Side-chain swaps in a minibinder against a bacterial DUF1330 domain-containing protein

An arginine on one of the target's helices stands out at this site, meeting both acidic and aliphatic side chains of the binder. The target is a bacterial DUF1330 domain-containing protein, and the binder is a 94-residue helical minibinder. All structures here are computer models, and every effect on binding is predicted from them rather than measured.

Target sequence: MASGYWVMTFRSVSDQTGVDRYAAVAGPVIRAHGGRVLAAGLPSFSYEAGTMQRVAIVEFSNLEAADAAYRSPEYQAAVQYLVGAAERDVRIVEGT

Starting binder: NIFSVEELLEKMETLEKESFGMGMSQEQAVLLFIVRVFVLVVKSKYKKGAQKVMDKSVDEIIDAKKNLDEEEFNKKLIEIKEQFKKDVVEVMKN

The predicted pose of the binder on its target:
């Protein structure tokens, strides 16, 4: 079964407090749901429509596990900290 | 299902111990405990009070991590967790 991936990019940040709260709780939640952080941080390079805002890539055992983790009440509690604080592009894709 | 506050907290502490078995740091385990308790408490009429308690506890952990060395941070973390449990009891009393 192919891995499932979160590809998350921040587009803008209007309230750093919300982002800091999200960051504190999201890591342990992602790990508890079987997520492995492959990359996280500021881009070294950005092209075309890319920004210099933070990016994260998380690997899950399969696509269904990735989607379930995103929809989980625990992760959605973390996401609430971003409402009104940041805008993200979040895509979930199956690996090859 | 109807749990006393004490039973709810006990269940979540059991899950926290499992997080240590997963190799999580004490900080990560406490943050996960806080989120899990919040999720259970917020399901009903306690949402507003539960949000305030979670925000407060999360902010205190963030601040303590910035301002304290590792030894003092770990002591503060225990204090924050114990206060969080007391605050949850108060929220559920209305």
């Amino acid at each position: 079964m192919a891995s499932g991936y979160w590809v998350m990019t921040f587009r803008s940040v209007s309230d750093q407090t919300g982002v800091d709260r999200y960051a504190a709780v999201a890591g342990p939640v992602i790990r508890a749901h079987g997520g492995r952080v492959l990359a996280a941080g500021l881009p070294s390079f950005s092209y075309e429509a890319g920004t210099m805002q933070r990016v994260a890539i998380v690997e899950f055992s399969n696509l269904e596990a990735a989607d379930a983790a995103y929809r989980s009440p625990e992760y959605q509690a973390a996401v609430q900290y971003l409402v009104g604080a940041a805008e993200r592009d979040v895509r979930i894709v199956e690996g090859t | 299902n109807i749990f006393s506050v004490e039973e709810l907290l006990e269940k979540m502490e059991t899950l926290e111990k499992e997080s240590f078995g997963m190799g999580m740091s004490q900080e990560q385990a406490v943050l996960l405990f806080i989120v899990r308790v919040f999720v259970l408490v917020v399901k009903s009429k306690y949402k507003k009070g539960a949000q305030k308690v979670m925000d407060k506890s999360v902010d205190e952990i963030i601040d303590a991590k910035k301002n304290l060395d590792e030894e003092e941070f770990n002591k503060k973390l225990i204090e924050i967790k114990e206060q969080f449990k007391k605050d949850v009891v108060e929220v559920m009393k209305n």

Target A24, V25, P28, V29 and A32 form a nonpolar strip bordered by D20, R21 and R31, with P73, E74, A77 and Y81 alongside. Binder helix 2 lies along the strip, the loop before it reaches target R31, and helix 3 covers the region around target R21 and Y81. Swaps always refer to the binder. Each variant is built on and compared with the baseline, the best design up to that point.

M24L, in the loop, leaves predicted affinity about the same. The methionine touches target P28, R31 and A32, whereas the shorter, branched leucine reaches only R31. The additional packing seems to count for little, and the baseline keeps M24.

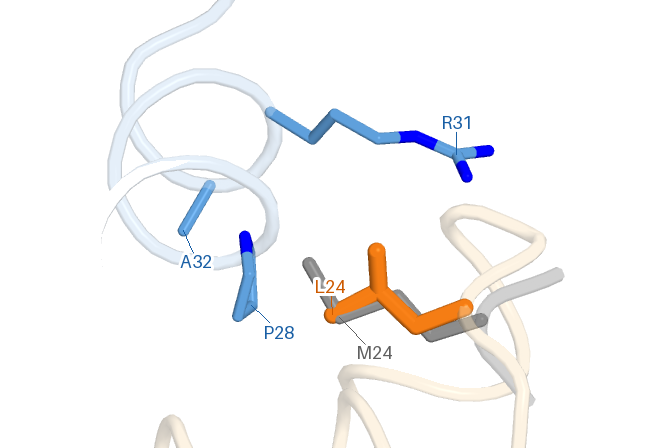
M24L beside target P28, R31 and A32, with the old side chain in gray, the new one in orange and target residues in blue. Dashes in these pictures mark polar contacts in a single prediction; the text follows the consensus of the predictions, so the two can differ.

D59E+I62Y, in helix 3, is strongly disfavored by the calculation. Glutamate preserves the salt bridge to target R21. Binder I62 rests against target D20, R21 and A24, but tyrosine engages only D20, adding a hydrogen bond there, and binder D55 stops packing against R21. A poor fit of the large ring is the likelier cause, although the swaps are not separated.

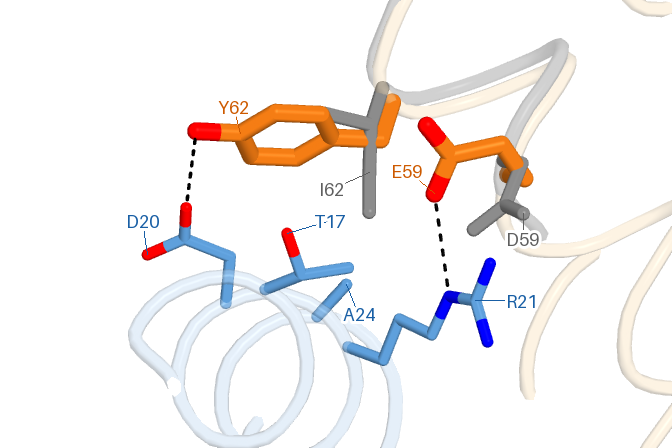
D59E+I62Y with target T17, D20, R21 and A24.

F38W+V58K is expected to reduce affinity sharply. In the baseline, binder F38 lies on target A77, and binder V58 sits against target R21 and V25. The variant cannot be placed reliably, so its contacts are unknown. Lysine would bring a positive charge next to an arginine and a nonpolar valine, and the larger tryptophan could add crowding.

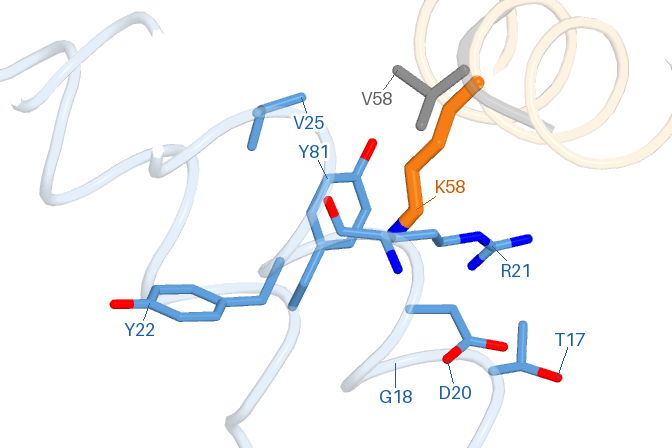
V58K laid onto the baseline pose, among target T17, G18, D20, R21, Y22, V25 and Y81.

V58A+D59L is also heavily disfavored by the calculation, again with no dependable binding pose. Alanine would fill less of the space against target R21 and V25, and leucine cannot form the aspartate's salt bridge to R21. Either loss, or both, may loosen helix 3 from the site.

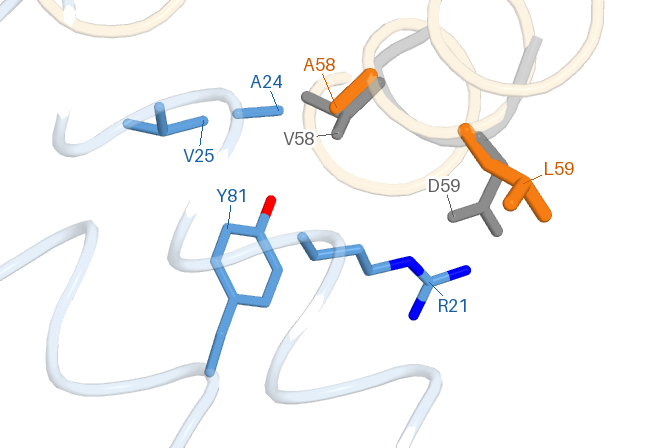
V58A+D59L with target R21, A24, V25 and Y81.

With Q28E, in helix 2, the calculation shows no real preference. Glutamine touches target P28 and hydrogen-bonds to target R31, while glutamate packs against both and makes a salt bridge with R31. The charge pair may only repay the cost of drawing the carboxylate out of water. The swap is not kept.

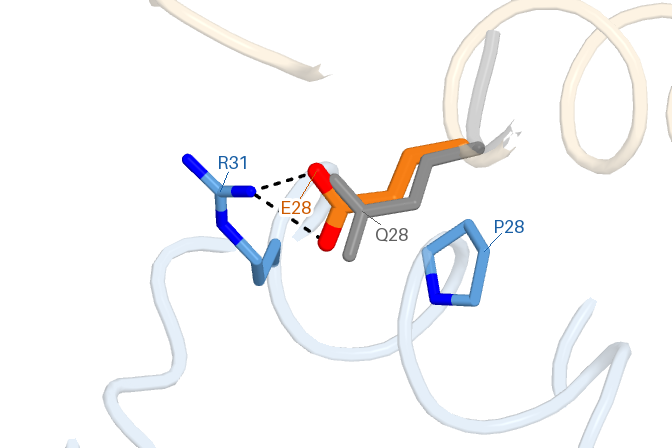
Q28E next to target P28 and R31.

V35Y+M54L is expected to reduce affinity. Tyrosine retains the valine's contacts with target V25, V29 and E74, extends to A77 and A78, and hydrogen-bonds to the backbone of E74 and A78. Leucine, like methionine, lies against target Y81. However, binder F38 leaves target A77, and binder V39 leaves target P73 and E74. The ring plausibly gains its own contacts by propping the neighboring turn of helix 2 off the surface.

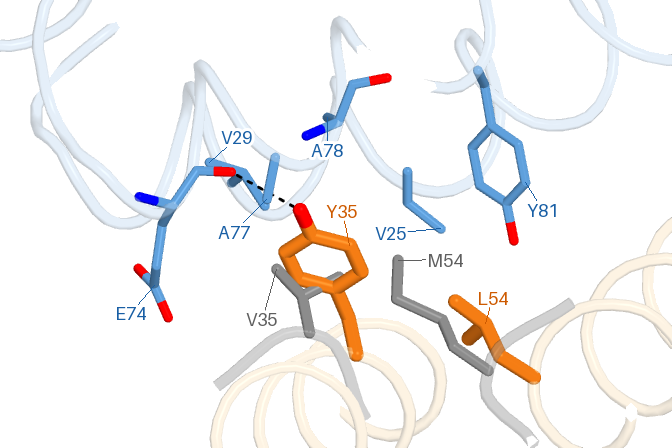
V35Y+M54L with target V25, V29, E74, A77, A78 and Y81.

D59Q makes little difference to computed affinity. The salt bridge to target R21 gives way to a hydrogen bond and packing with the same arginine, while binder D55 loses its packing there. A negative charge at binder position 59 therefore looks dispensable. The starting design remains the baseline.

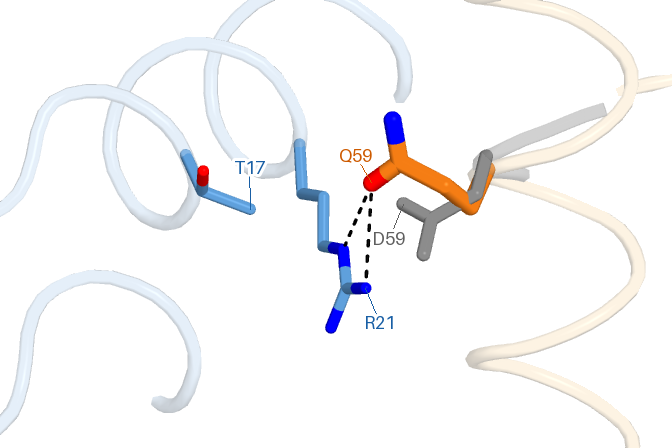
D59Q near target T17 and R21.

M24D+D59Y is neither favored nor disfavored by the calculation. Aspartate gives up the methionine's packing against target P28, R31 and A32 and only grazes R31. Tyrosine just brushes target R21 in place of the salt bridge, and binder D55 trades its packing against R21 for a backbone hydrogen bond. This tolerance at position 59 suggests that the swaps at 58 and 62 drove the earlier losses in which it took part.

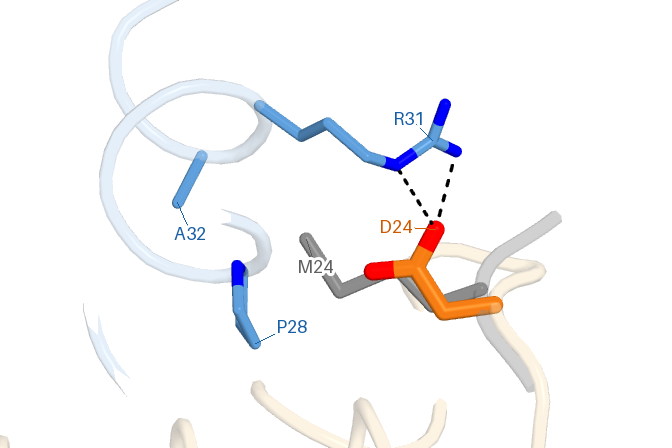
M24D with target P28, R31 and A32.

For V39P+D55F, predicted affinity holds about level. Proline touches target P73 and A77 where valine touched P73 and E74. Phenylalanine stays against target Y81 but lacks the aspartate's hydrogen bond to it and contact with target R21. Elsewhere, binder L31 gains target V25, binder M54 gains a backbone hydrogen bond to Y81, and binder V58 moves from R21 to Y81, while binder V35 and I62 lose target E74 and D20, respectively. Gains and losses may cancel, and neither swap is retained.

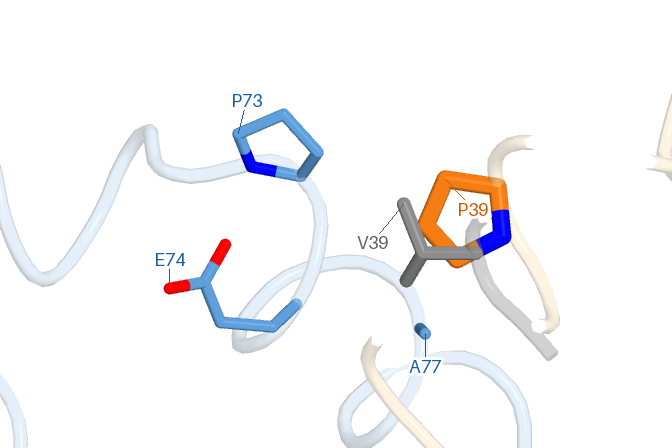
V39P beside target P73, E74 and A77.

Q28R+R36G, in helix 2, is favored by the calculation. The new arginine packs against target P28 and R31, replacing a hydrogen bond to R31 with a close approach of like charges. Glycine removes the packing and salt bridge with target E74. Binder L31 shifts from target A24 to P28, and binder M24 loses target P28 and R31. These contacts do not explain the gain, and neither swap can be credited alone. Both enter the baseline.

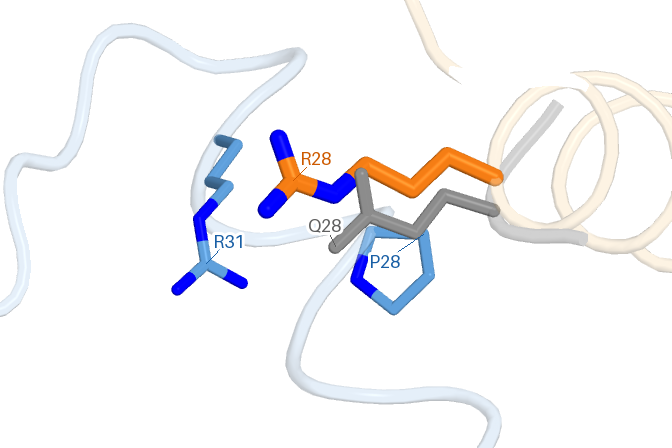
Q28R with target P28 and R31.

Y46H+K93E has no appreciable effect on predicted affinity. The positions lie in helices 3 and 4, and neither holds a lasting contact with the target before or after, which fits the flat result. The pair is set aside.

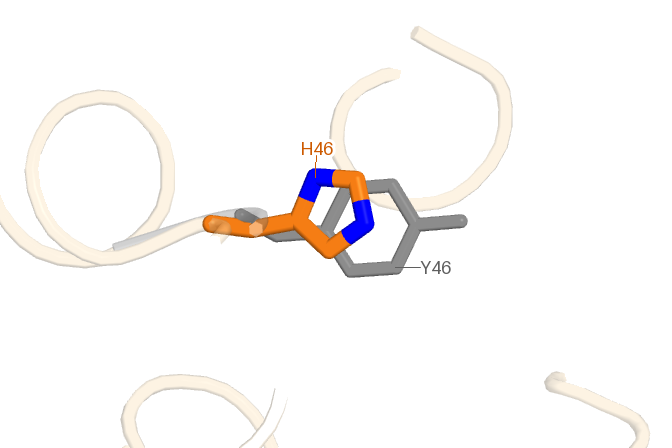
Y46H, with no target residue near enough to draw.

V42A, in the loop between helices 2 and 3, is expected to enhance affinity. Neither valine nor alanine consistently touches the target, and the only interface change is that binder M54 loses a contact with target V25. The contacts offer no explanation, though a smaller side chain might let the helices settle differently. The baseline now carries Q28R+R36G+V42A.

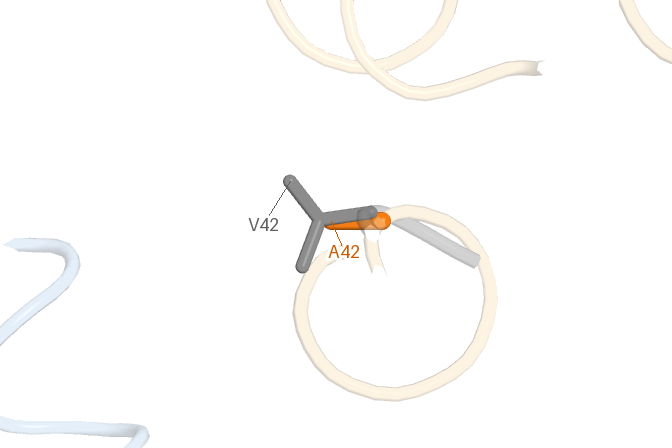
V42A, with no target residue within drawing range.

I62E is disfavored by the calculation. Isoleucine spans target D20, R21 and A24, but glutamate keeps only A24 and forms no salt bridge with R21. Lost nonpolar packing, perhaps with repulsion from D20, is a reasonable explanation. Together with the earlier tyrosine variant, this single swap suggests that the position suits a medium-sized aliphatic side chain despite its charged surroundings.

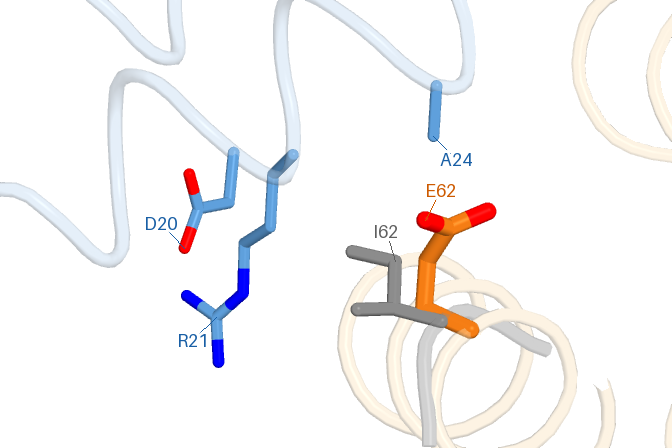
I62E against target D20, R21 and A24.

R28Y+D55M is expected to reduce affinity. Tyrosine keeps target P28 but loses R31. In this baseline, binder D55 packs against target R21 and Y81, with a salt bridge to the first and a hydrogen bond to the second; methionine holds only Y81, through packing and a backbone hydrogen bond. The binder also shifts: its L32 leaves target V29 and A32, its L31 moves from target P28 to A24, and its V35 and F38 pick up target P28 and E74, respectively. Since D55F was tolerated in an earlier pair, losing the aspartate may not be the whole cause.

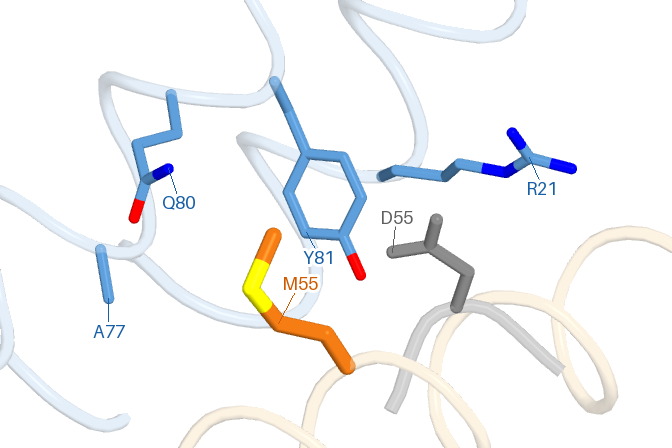
D55M with target R21, A77, Q80 and Y81.

M54Y+D59A is strongly disfavored by the calculation, and no trustworthy pose emerges. The baseline has binder M54 against target Y81 and binder D59 paired with target R21. Other variants lose that salt bridge at little cost, so suspicion falls on the rigid tyrosine replacing a flexible methionine, although alanine may contribute.

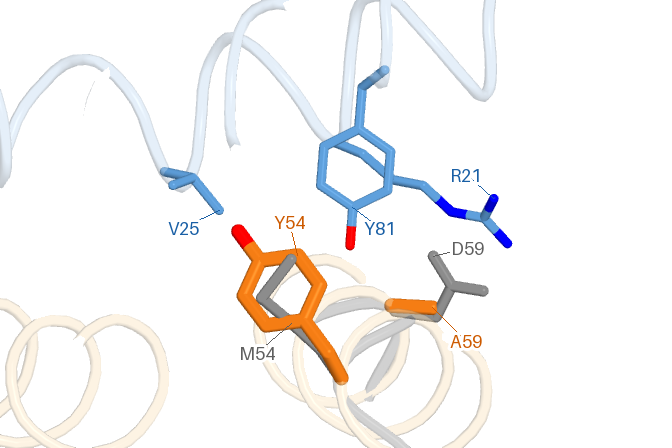
M54Y+D59A laid onto the baseline pose, with target R21, V25 and Y81.

L9K+G36R is expected to enhance affinity. Position 9, in helix 1, has no persistent target contact with either side chain. The restored arginine again packs against target E74 and forms a salt bridge with it. In the binder's loop, M22 gains target A32, G23 makes a backbone hydrogen bond to target R31, and M24 regains target P28. Binder R28 comes off target R31, and binder L31 off target P28. The charge pair and closer loop are plausible contributors, but R36 was also removed in a favored pair, so its own worth is uncertain. Both swaps are carried forward.

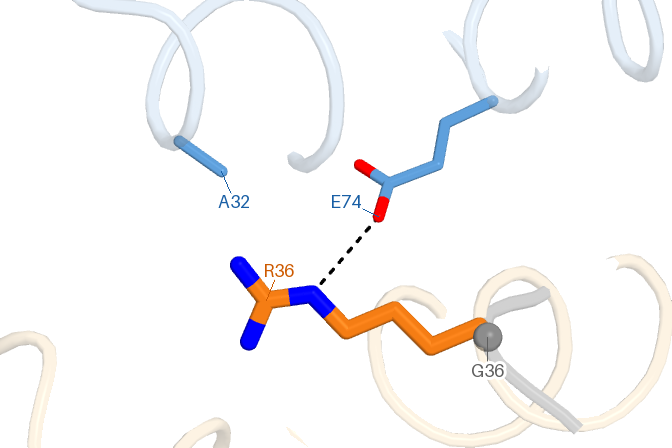
G36R with target A32 and E74.

K66Y, in helix 3, leaves the prediction essentially unchanged. Lysine only skims target D20, and tyrosine finds no stable contact, so there seems little to gain or lose. The baseline keeps the lysine.

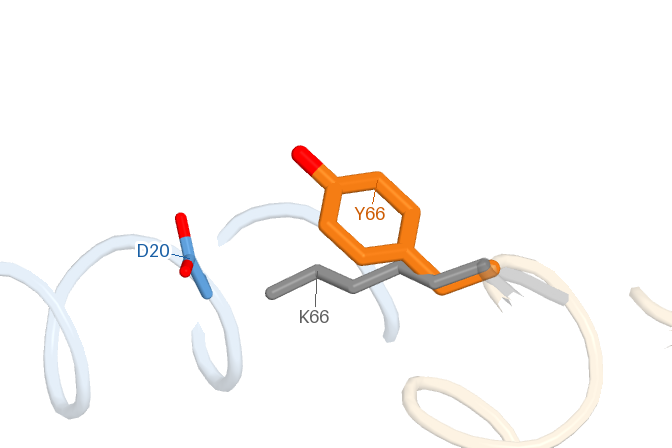
K66Y near target D20.

V39Y+V58D brings a large reduction in expected affinity. The binder changes position, with tyrosine lying on target Q76 and A77 instead of P73 and E74. Aspartate hydrogen-bonds to target Y81 and abandons the valine's packing against R21 and V25. In the loop, binder M22 loses target A32, and binder G23 and M24 lose target R31. A carboxylate probably suits the nonpolar spot at 58 poorly, though the tyrosine's bulk may share the blame.

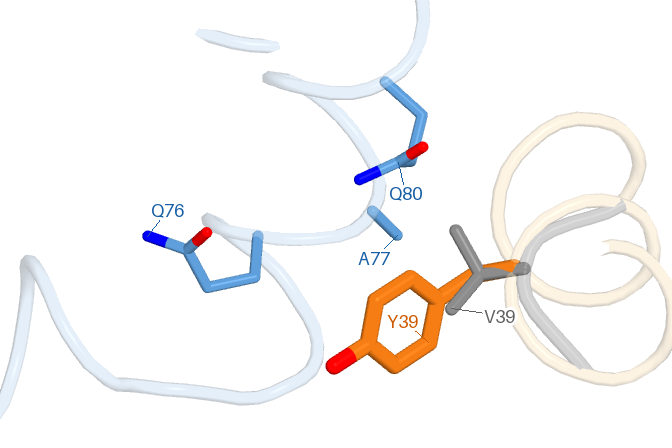
V39Y with target Q76, A77 and Q80, the baseline binder laid onto the variant's pose.

K66E comes out about even with the baseline in the calculation. The faint contact with target D20 disappears, as does the backbone hydrogen bond between binder G23 and target R31. Even a charge reversal appears tolerable at this peripheral position, and the swap is not adopted.

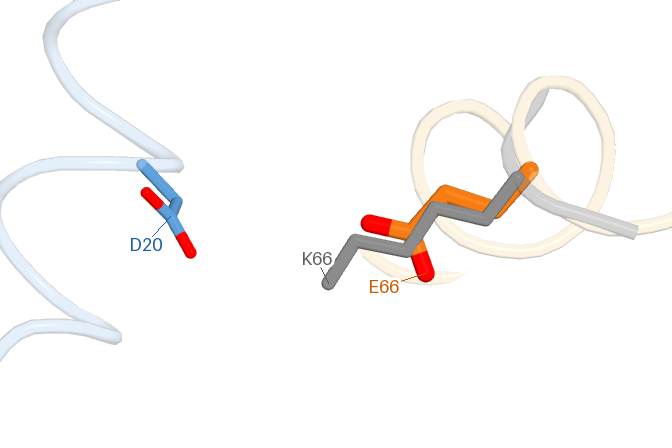
K66E near target D20.

The best design overall is the starting binder with L9K+Q28R+V42A, position 36 having returned to arginine. The calculation favors it strongly over the start, and its interface is modelled with confidence.

Final binder: NIFSVEELKEKMETLEKESFGMGMSQERAVLLFIVRVFVLVAKSKYKKGAQKVMDKSVDEIIDAKKNLDEEEFNKKLIEIKEQFKKDVVEVMKN

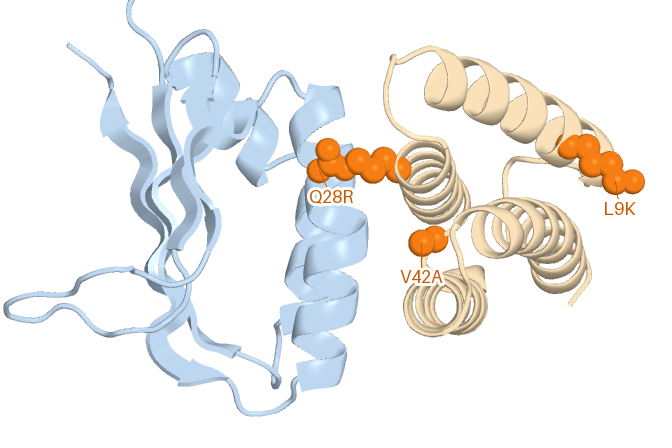
The final complex, with the target in pale blue, the binder in pale orange and side chains that differ from the start as orange spheres.

Against this target, the predictions favor compact aliphatic side chains where helix 3 meets the site: binder V58 against target R21 and V25, and binder I62 against target D20, R21 and A24. A single swap supports isoleucine at 62. Every variant that replaces V58, whether with a charged or a smaller residue, is strongly disfavored, though each carries a second swap. Next to them, the best design sets the binder's flexible M54 against target Y81 and uses its acidic D55 to link target R21 and Y81, although that acid does not appear essential.

On helix 2, the favored design covers the target's nonpolar surface with binder L31, L32, V35, F38 and V39, and pairs binder R36 with target E74. Binder R28 lies over target G27 and P28, while the preceding loop offers its backbone to target R31. Away from the contact surface, alanine is preferred to valine at binder position 42. Binder positions 24 and 66 accept varied side chains, and 59 can do without its charge.

The predictions argue against charge at binder positions 58 and 62 and, on the evidence of paired swaps only, against a bulky tyrosine at 28, 35, 39, 54 or 62. They give little reason to add a hydrogen bond or salt bridge at the expense of close nonpolar packing.